Q: The target is an AAA family ATPase from Cyanophyceae.

Target sequence: MIRWLRLINFKAFENQLFEFRPLTLFSGLNSTGKSSVLQSLLLLRQSHQQELLEELGLALNGDLVRIGNAQDAFCESAQEDYIEFEIICENGIKGIWRFNYELDKKETDLLDLDFSSSTKPDNSIYQSSIFNKNFHYLQAERIGPRLVNEMSELLT

Starting minibinder: MIAILLNLPPNGLVLAETDDPEVIEALIELAAAGYKEPIKIISNDPEAAEIVREIVEEYERERRR

Structure prediction before any mutation:
């Protein structure tokens, strides 16, 4: 189970820790916080699916989410030129990914991985629910209660 | 519109975005089959938080009957 997510220099957040329970609901008129949580996880997953995350970088545009370019992803008030995501699972498995923000590449849609500061490719985090076959992203326009119930039957 | 993060045992994850109360209730029911922990609500809008809390409380009342 994913327990904690830290966002550093991403969107509106310089450094924000989110703690999850088995079911966590995000609501409100300002979607910045909820967008950032979902987008960070979707970015990690799509970058892993494209075989980029472990050695190369973060794909800002892909099949799950399209957030634009590096300037769109980077926190305007950031004090250092990197974006970082940290995930900690309840069993203590964790992943840390740091990506370089380069002032001469603001319009890129791939953020280069800082490999020495990031989780190694053989880490157990890549077998977690963010990256495995038991991950599901459901959007309101295409889901109904029946689809959710069918998923429950397949997962149990 | 609410965003949902649902951990499923043993090693599953559902991310969803919906404003449909029936979908929200189904996801709550799915979570309850796997876990007995309270539902966490993160919100910067008291009115939206109240709407979500009403759905959760109605589900929990019906589940106990």
């Amino acid at each position: 189970m994913i327990r904690w997510l830290r966002l550093i220099n991403f969107k509106a957040f310089e450094n924000q820790l989110f703690e999850f329970r088995p079911l966590t609901l995000f609501s409100g008129l300002n979607s910045t916080g909820k967008s950032s949580v979902l987008q960070s996880l979707l970015l990690l997953r799509q970058s892993h699916q494209q075989e980029l995350l472990e050695e190369l970088g973060l794909a800002l545009n892909g099949d799950l989410v399209r957030i634009g370019n590096a300037q769109d992803a980077f926190c305007e008030s950031a004090q250092e030129d990197y974006i970082e995501f940290e995930i900690i699972c309840e069993n203590g498995i964790k992943g840390i990914w740091r990506f370089n923000y380069e002032l001469d590449k603001k319009e890129t849609d791939l953020l280069d991985l800082d490999f020495s500061s990031s989780t190694k490719p053989d880490n157990s985090i890549y077998q977690s629910s963010i990256f495995n076959k038991n991950f599901h992203y459901l959007q309101a326009e295409r889901i109904g209660p029946r689809l959710v119930n069918e998923m429950s039957e397949l997962l149990t | 519109m609410i965003a949902i993060l649902l951990n499923l045992p043993p090693n599953g994850l559902v991310l969803a975005e919906t404003d449909d109360p029936e979908v929200i209730e189904a996801l709550i029911e799915l979570a309850a089959a796997g876990y007995k922990e309270p539902i966490k609500i993160i919100s910067n809008d008291p009115e939206a938080a109240e709407i979500v809390r009403e759905i959760v409380e109605e589900y929990e009342r019906e589940r106990r009957r």

All structures and binding effects here are computed, not measured.

What does the binder mutation V52L do?

A: It is predicted to be helpful, and this design becomes the reference. Both side chains reach from helix 2 to target L25, so the contacts leave the gain unexplained.

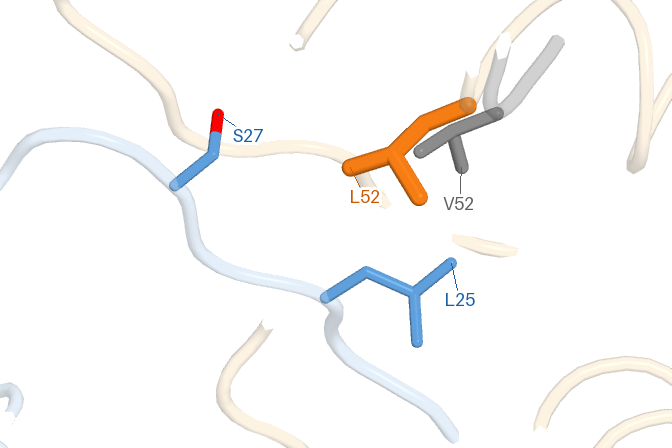
V52L by target L25 and S27, with the old side chain gray, the new orange and target residues blue. Only one of the repeated predictions is pictured each time, with dashes for its possible hydrogen bonds; the discussion ignores those that don't recur across predictions.

Q: What about N7Y with I41R?

A: Predicted binding is greatly reduced. The strand 1 tyrosine keeps asparagine's hydrogen bonds, while arginine in strand 3 loses a faint contact with target L25. Charge may suit that nonpolar spot poorly, but either mutation could be responsible.

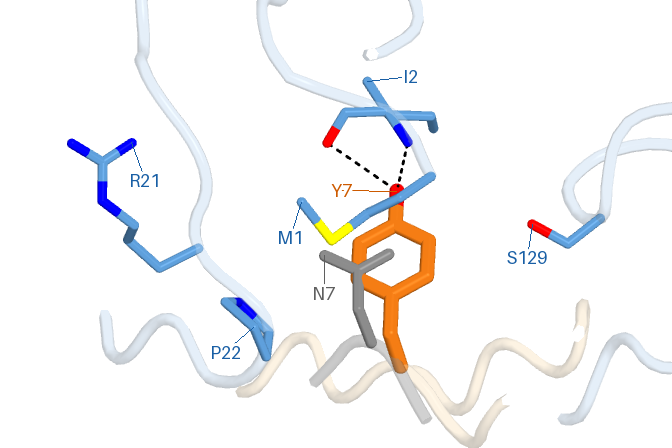
N7Y near target M1, I2 and P22.

Q: And V14A with E17D?

A: This strand 2 pair is predicted to be harmless, but is not kept. Alanine loses target L138, and aspartate retains only the hydrogen bond to target Y137. New contacts elsewhere may compensate.

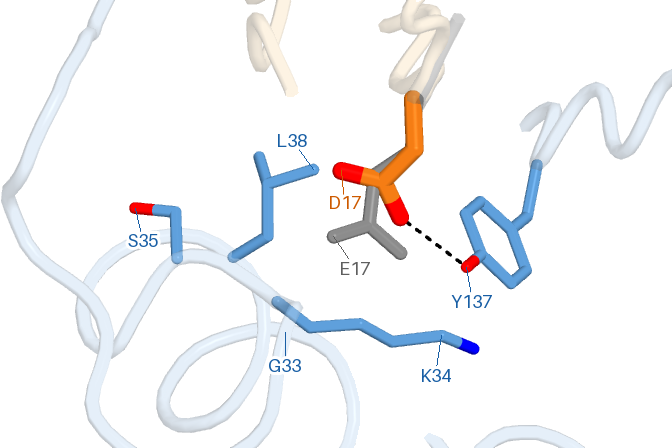
E17D near target K34, L38 and Y137.

Q: How do G12P and K40R fare?

A: The design is predicted to bind far more weakly. Arginine in strand 3 loses lysine's salt bridge to target E19. Proline reaches target L154 but may strain binder strand 2.

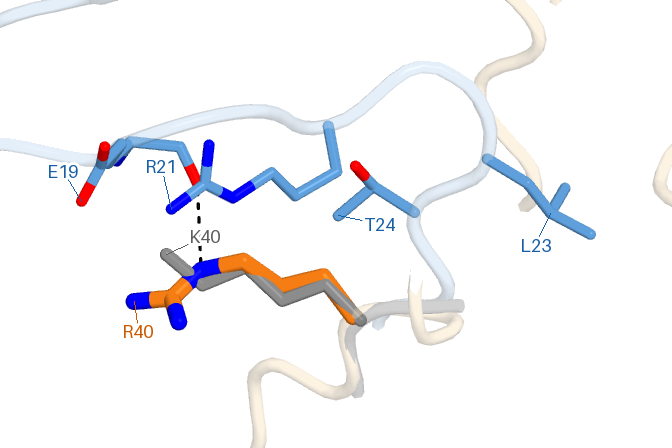
K40R beside target E19, R21 and T24.

Q: What happens with N11G and S43H?

A: Together they are predicted to be very harmful. The loop glycine loses hydrogen bonds to target Q127, S129, N132 and N134, and the strand 3 histidine loses serine's bonds to target S27. Either loss may matter.

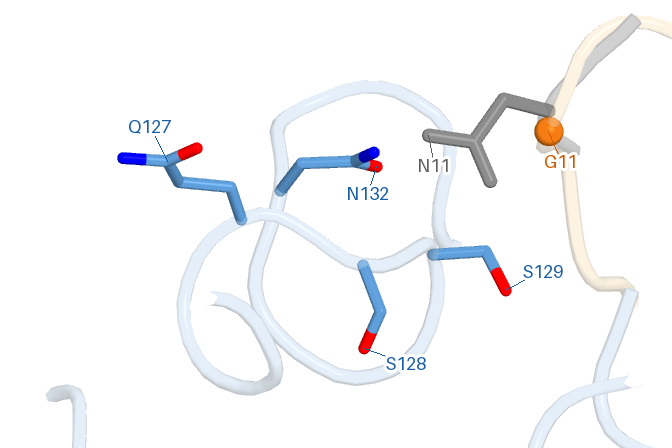
N11G near target Q127, S129 and N132.

Q: And I42V with L52H?

A: Predicted binding is reduced. The smaller valine in strand 3 no longer touches target T24, and the more polar histidine gives up leucine's hydrophobic contact with target L25.

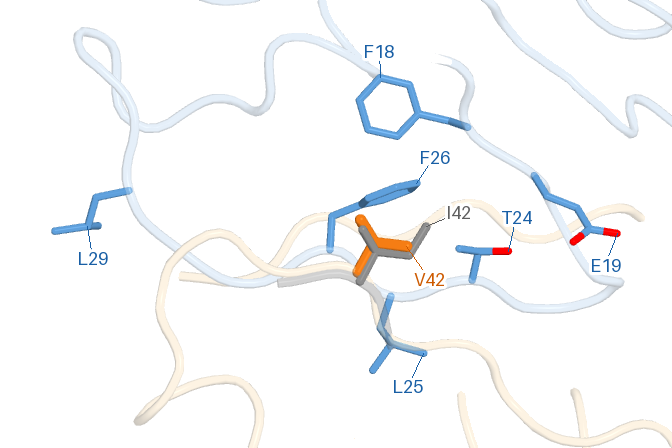
I42V among target F18, T24 and F26.

Q: What do I4V and I39P do?

A: They improve predicted binding and enter the reference. Valine in strand 1 still meets target L25. Proline keeps target L23 but leaves L25, which binder I2 now touches. Proline may stiffen its loop, though neither mutation is tested alone.

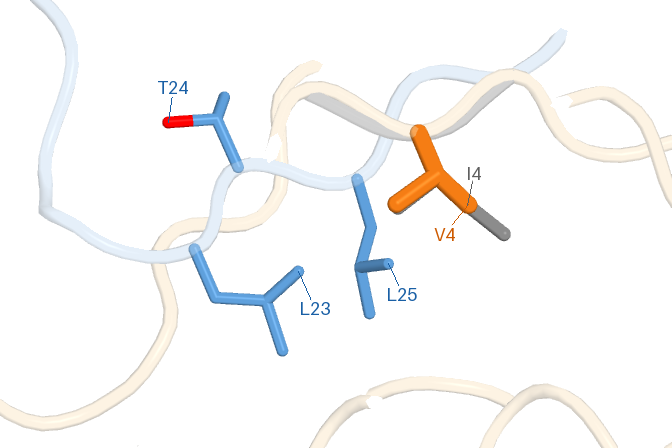
I4V beside target L23, T24 and L25.

Q: How about G12L with A31F?

A: The pair is predicted to be harmful. Leucine, like glycine, only grazes the target. Phenylalanine in helix 1 adds target P22 to alanine's contact with L23, while binder N7 stops resting against that proline, perhaps through crowding.

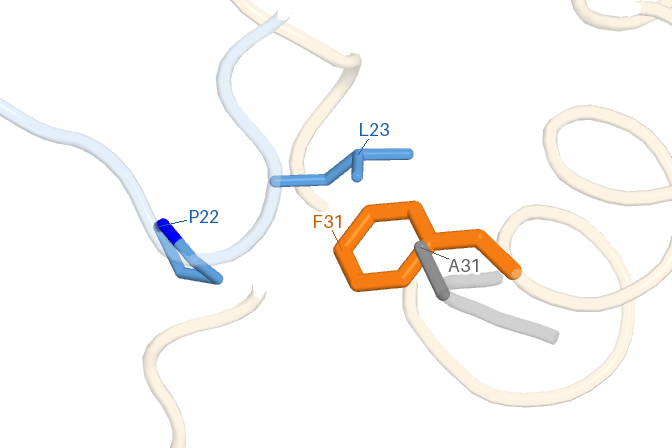
A31F by target P22 and L23, with the old binder overlaid on the new pose.

Q: And T18W with P38Q?

A: This design is predicted to bind more weakly. Where threonine only brushes target I143, the strand 2 tryptophan covers Q139, A140, I143 and L147. The loop glutamine's backbone bonds to target R21. Contacts lost by binder M1, I2 and V23 may outweigh these gains.

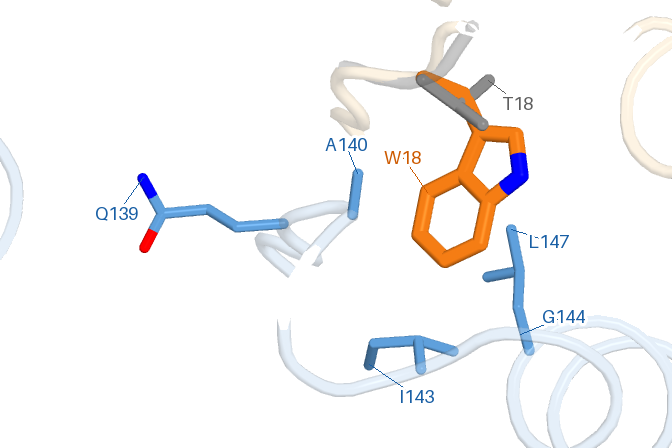
T18W near target Q139, A140, I143 and L147.

Q: What comes of N7Q with G12R?

A: Predicted binding is unchanged, and the reference stays. Glutamine preserves asparagine's hydrogen bonds. Arginine gains one to the backbone of target L154, but binder N11 loses those to target Q127 and S129.

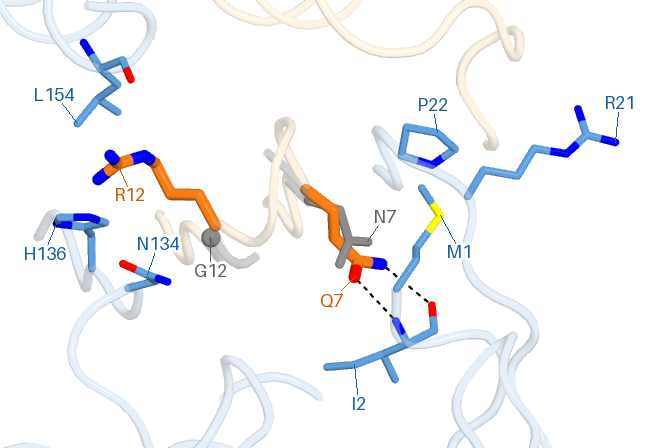
N7Q and G12R with target I2, P22, N134 and L154.

Q: What about K40L and N44M?

A: Predicted binding is sharply reduced. Leucine cannot make lysine's hydrogen bond to the backbone of target E19, and the loop methionine loses asparagine's bonds to target S27 and G28. This stretch seems to need polar side chains.

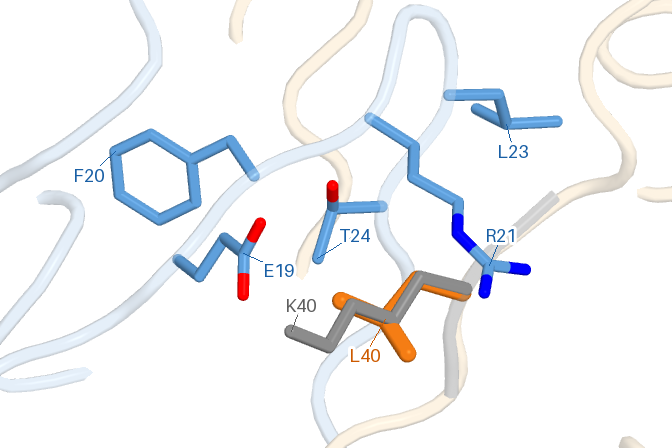
K40L beside target E19, R21 and T24.

Q: And V23R with E37M?

A: They are predicted to be harmful. Arginine in helix 1 trades valine's fit against target G144 and P145 for hydrogen bonds to the A140 and I143 backbone. The loop methionine loses glutamate's salt bridge to target R3, though it also removes a like charge near target E90.

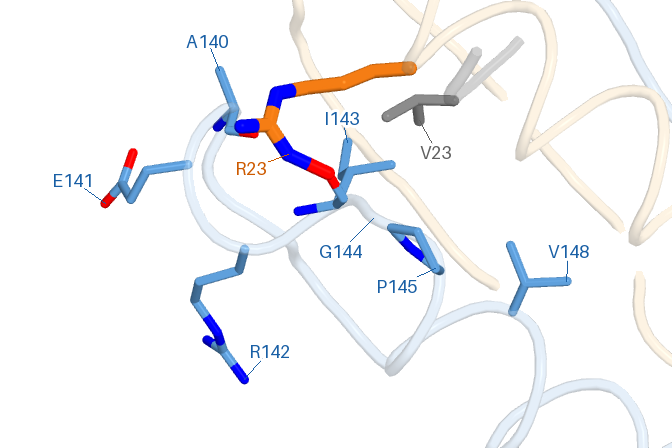
V23R near target A140, I143, G144 and P145.

Q: What does G12R do alone?

A: It is predicted to be harmless and is not carried forward. Arginine again bonds to target L154 while binder N11 releases target Q127 and S129, suggesting an even trade.

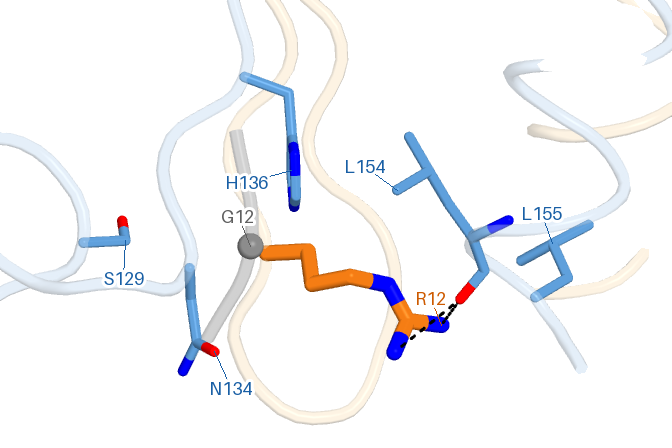
G12R near target S129, N134 and L154.

Q: How do A3G and L15I fare?

A: The design is predicted to bind more tightly and becomes the reference. Isoleucine in strand 2 keeps target L38, L41, L42 and F135 and adds Y137. Glycine in strand 1 retains only its backbone pairing with target F26, possibly making room for binder L5, which now reaches target L38 and L41. The gain belongs to the pair.

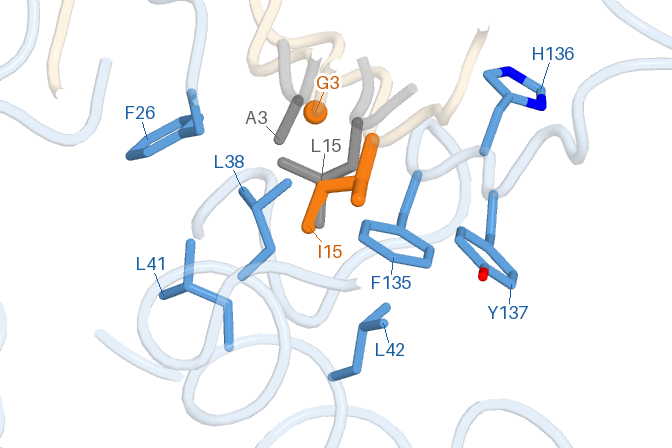
L15I and A3G among target F26, L38, L41 and Y137.

Q: And V14I with L30R?

A: Predicted binding is reduced. Isoleucine adds target L147, while arginine in helix 1 bonds to target S152 but loses L155. A charge may fit this largely hydrophobic surface less well than leucine.

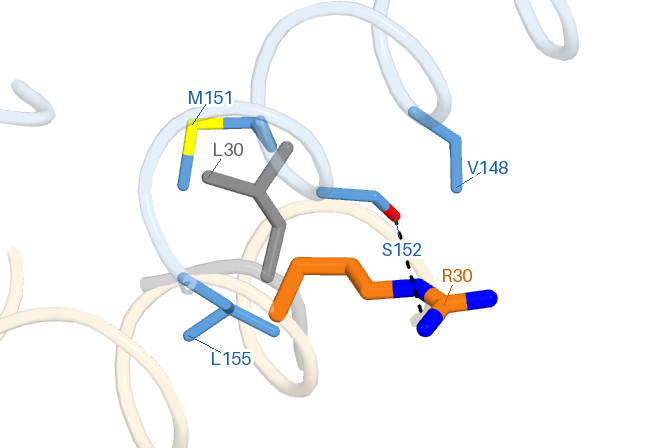
L30R by target V148, M151, S152 and L155.

Q: What about M1Q with G34L?

A: They leave predicted binding unchanged and are not kept. The binder's first residue hardly meets the target either way. Leucine in helix 1 settles against target L155 and T156, but binder P9 and L30 lose target L155, so it may merely replace them.

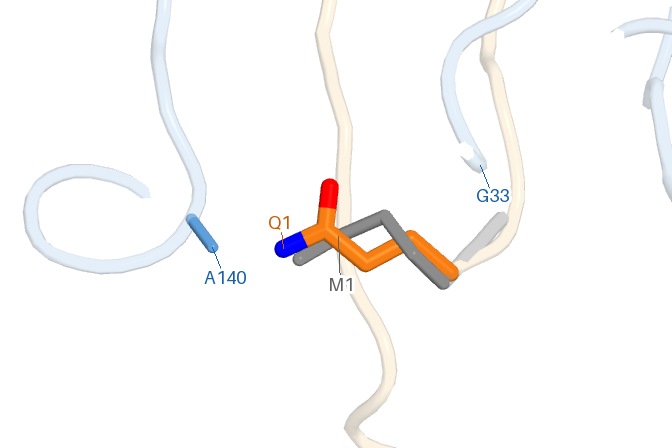
M1Q near target G33 and A140.

Q: What does I41L do?

A: It is predicted to be harmful. Leucine sits closer to target L25 than isoleucine does, but binder K40 loses target T24. Isoleucine's branching near the backbone may better support strand 3.

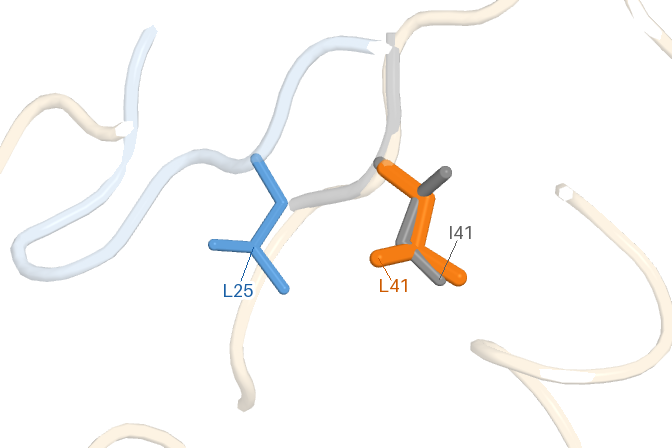
I41L beside target L25.

Q: Which design is best overall?

A: The one carrying A3G, I4V, L15I, I39P and V52L, which is predicted to bind much more tightly than the starting minibinder.

Final sequence: MIGVLLNLPPNGLVIAETDDPEVIEALIELAAAGYKEPPKIISNDPEAAEILREIVEEYERERRR

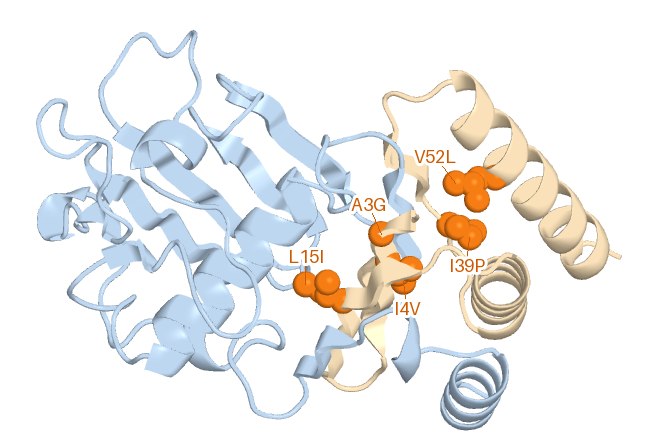
The final complex, with the target pale blue, the binder pale orange and mutated side chains as orange spheres.

Q: What does this target want from a binder?

A: The predictions favor backbone pairing, with binder strands 1 and 3 along target P22 to S27 and strand 2 along target N134 to A140. Nonpolar side chains fill in around them. Binder L5 and I15 meet target L38 and L41, binder I42 meets target F18, F20 and F26, and binder V23, L27 and L30 cover the target between I143 and L155. Glycine at binder position 3 and proline at 39 are favored within their pairs, as are isoleucine at 41 and leucine at 52 individually.

They also favor keeping the polar binder residues N11, K40, S43 and N44, which hydrogen-bond to the target, and E37 near target R3. They disfavor arginine at binder positions 23, 30, 40 and 41, and large aromatics at 7, 18 and 31, although all these warnings come from paired mutations. Added contact alone is a poor guide, because it often comes with losses elsewhere.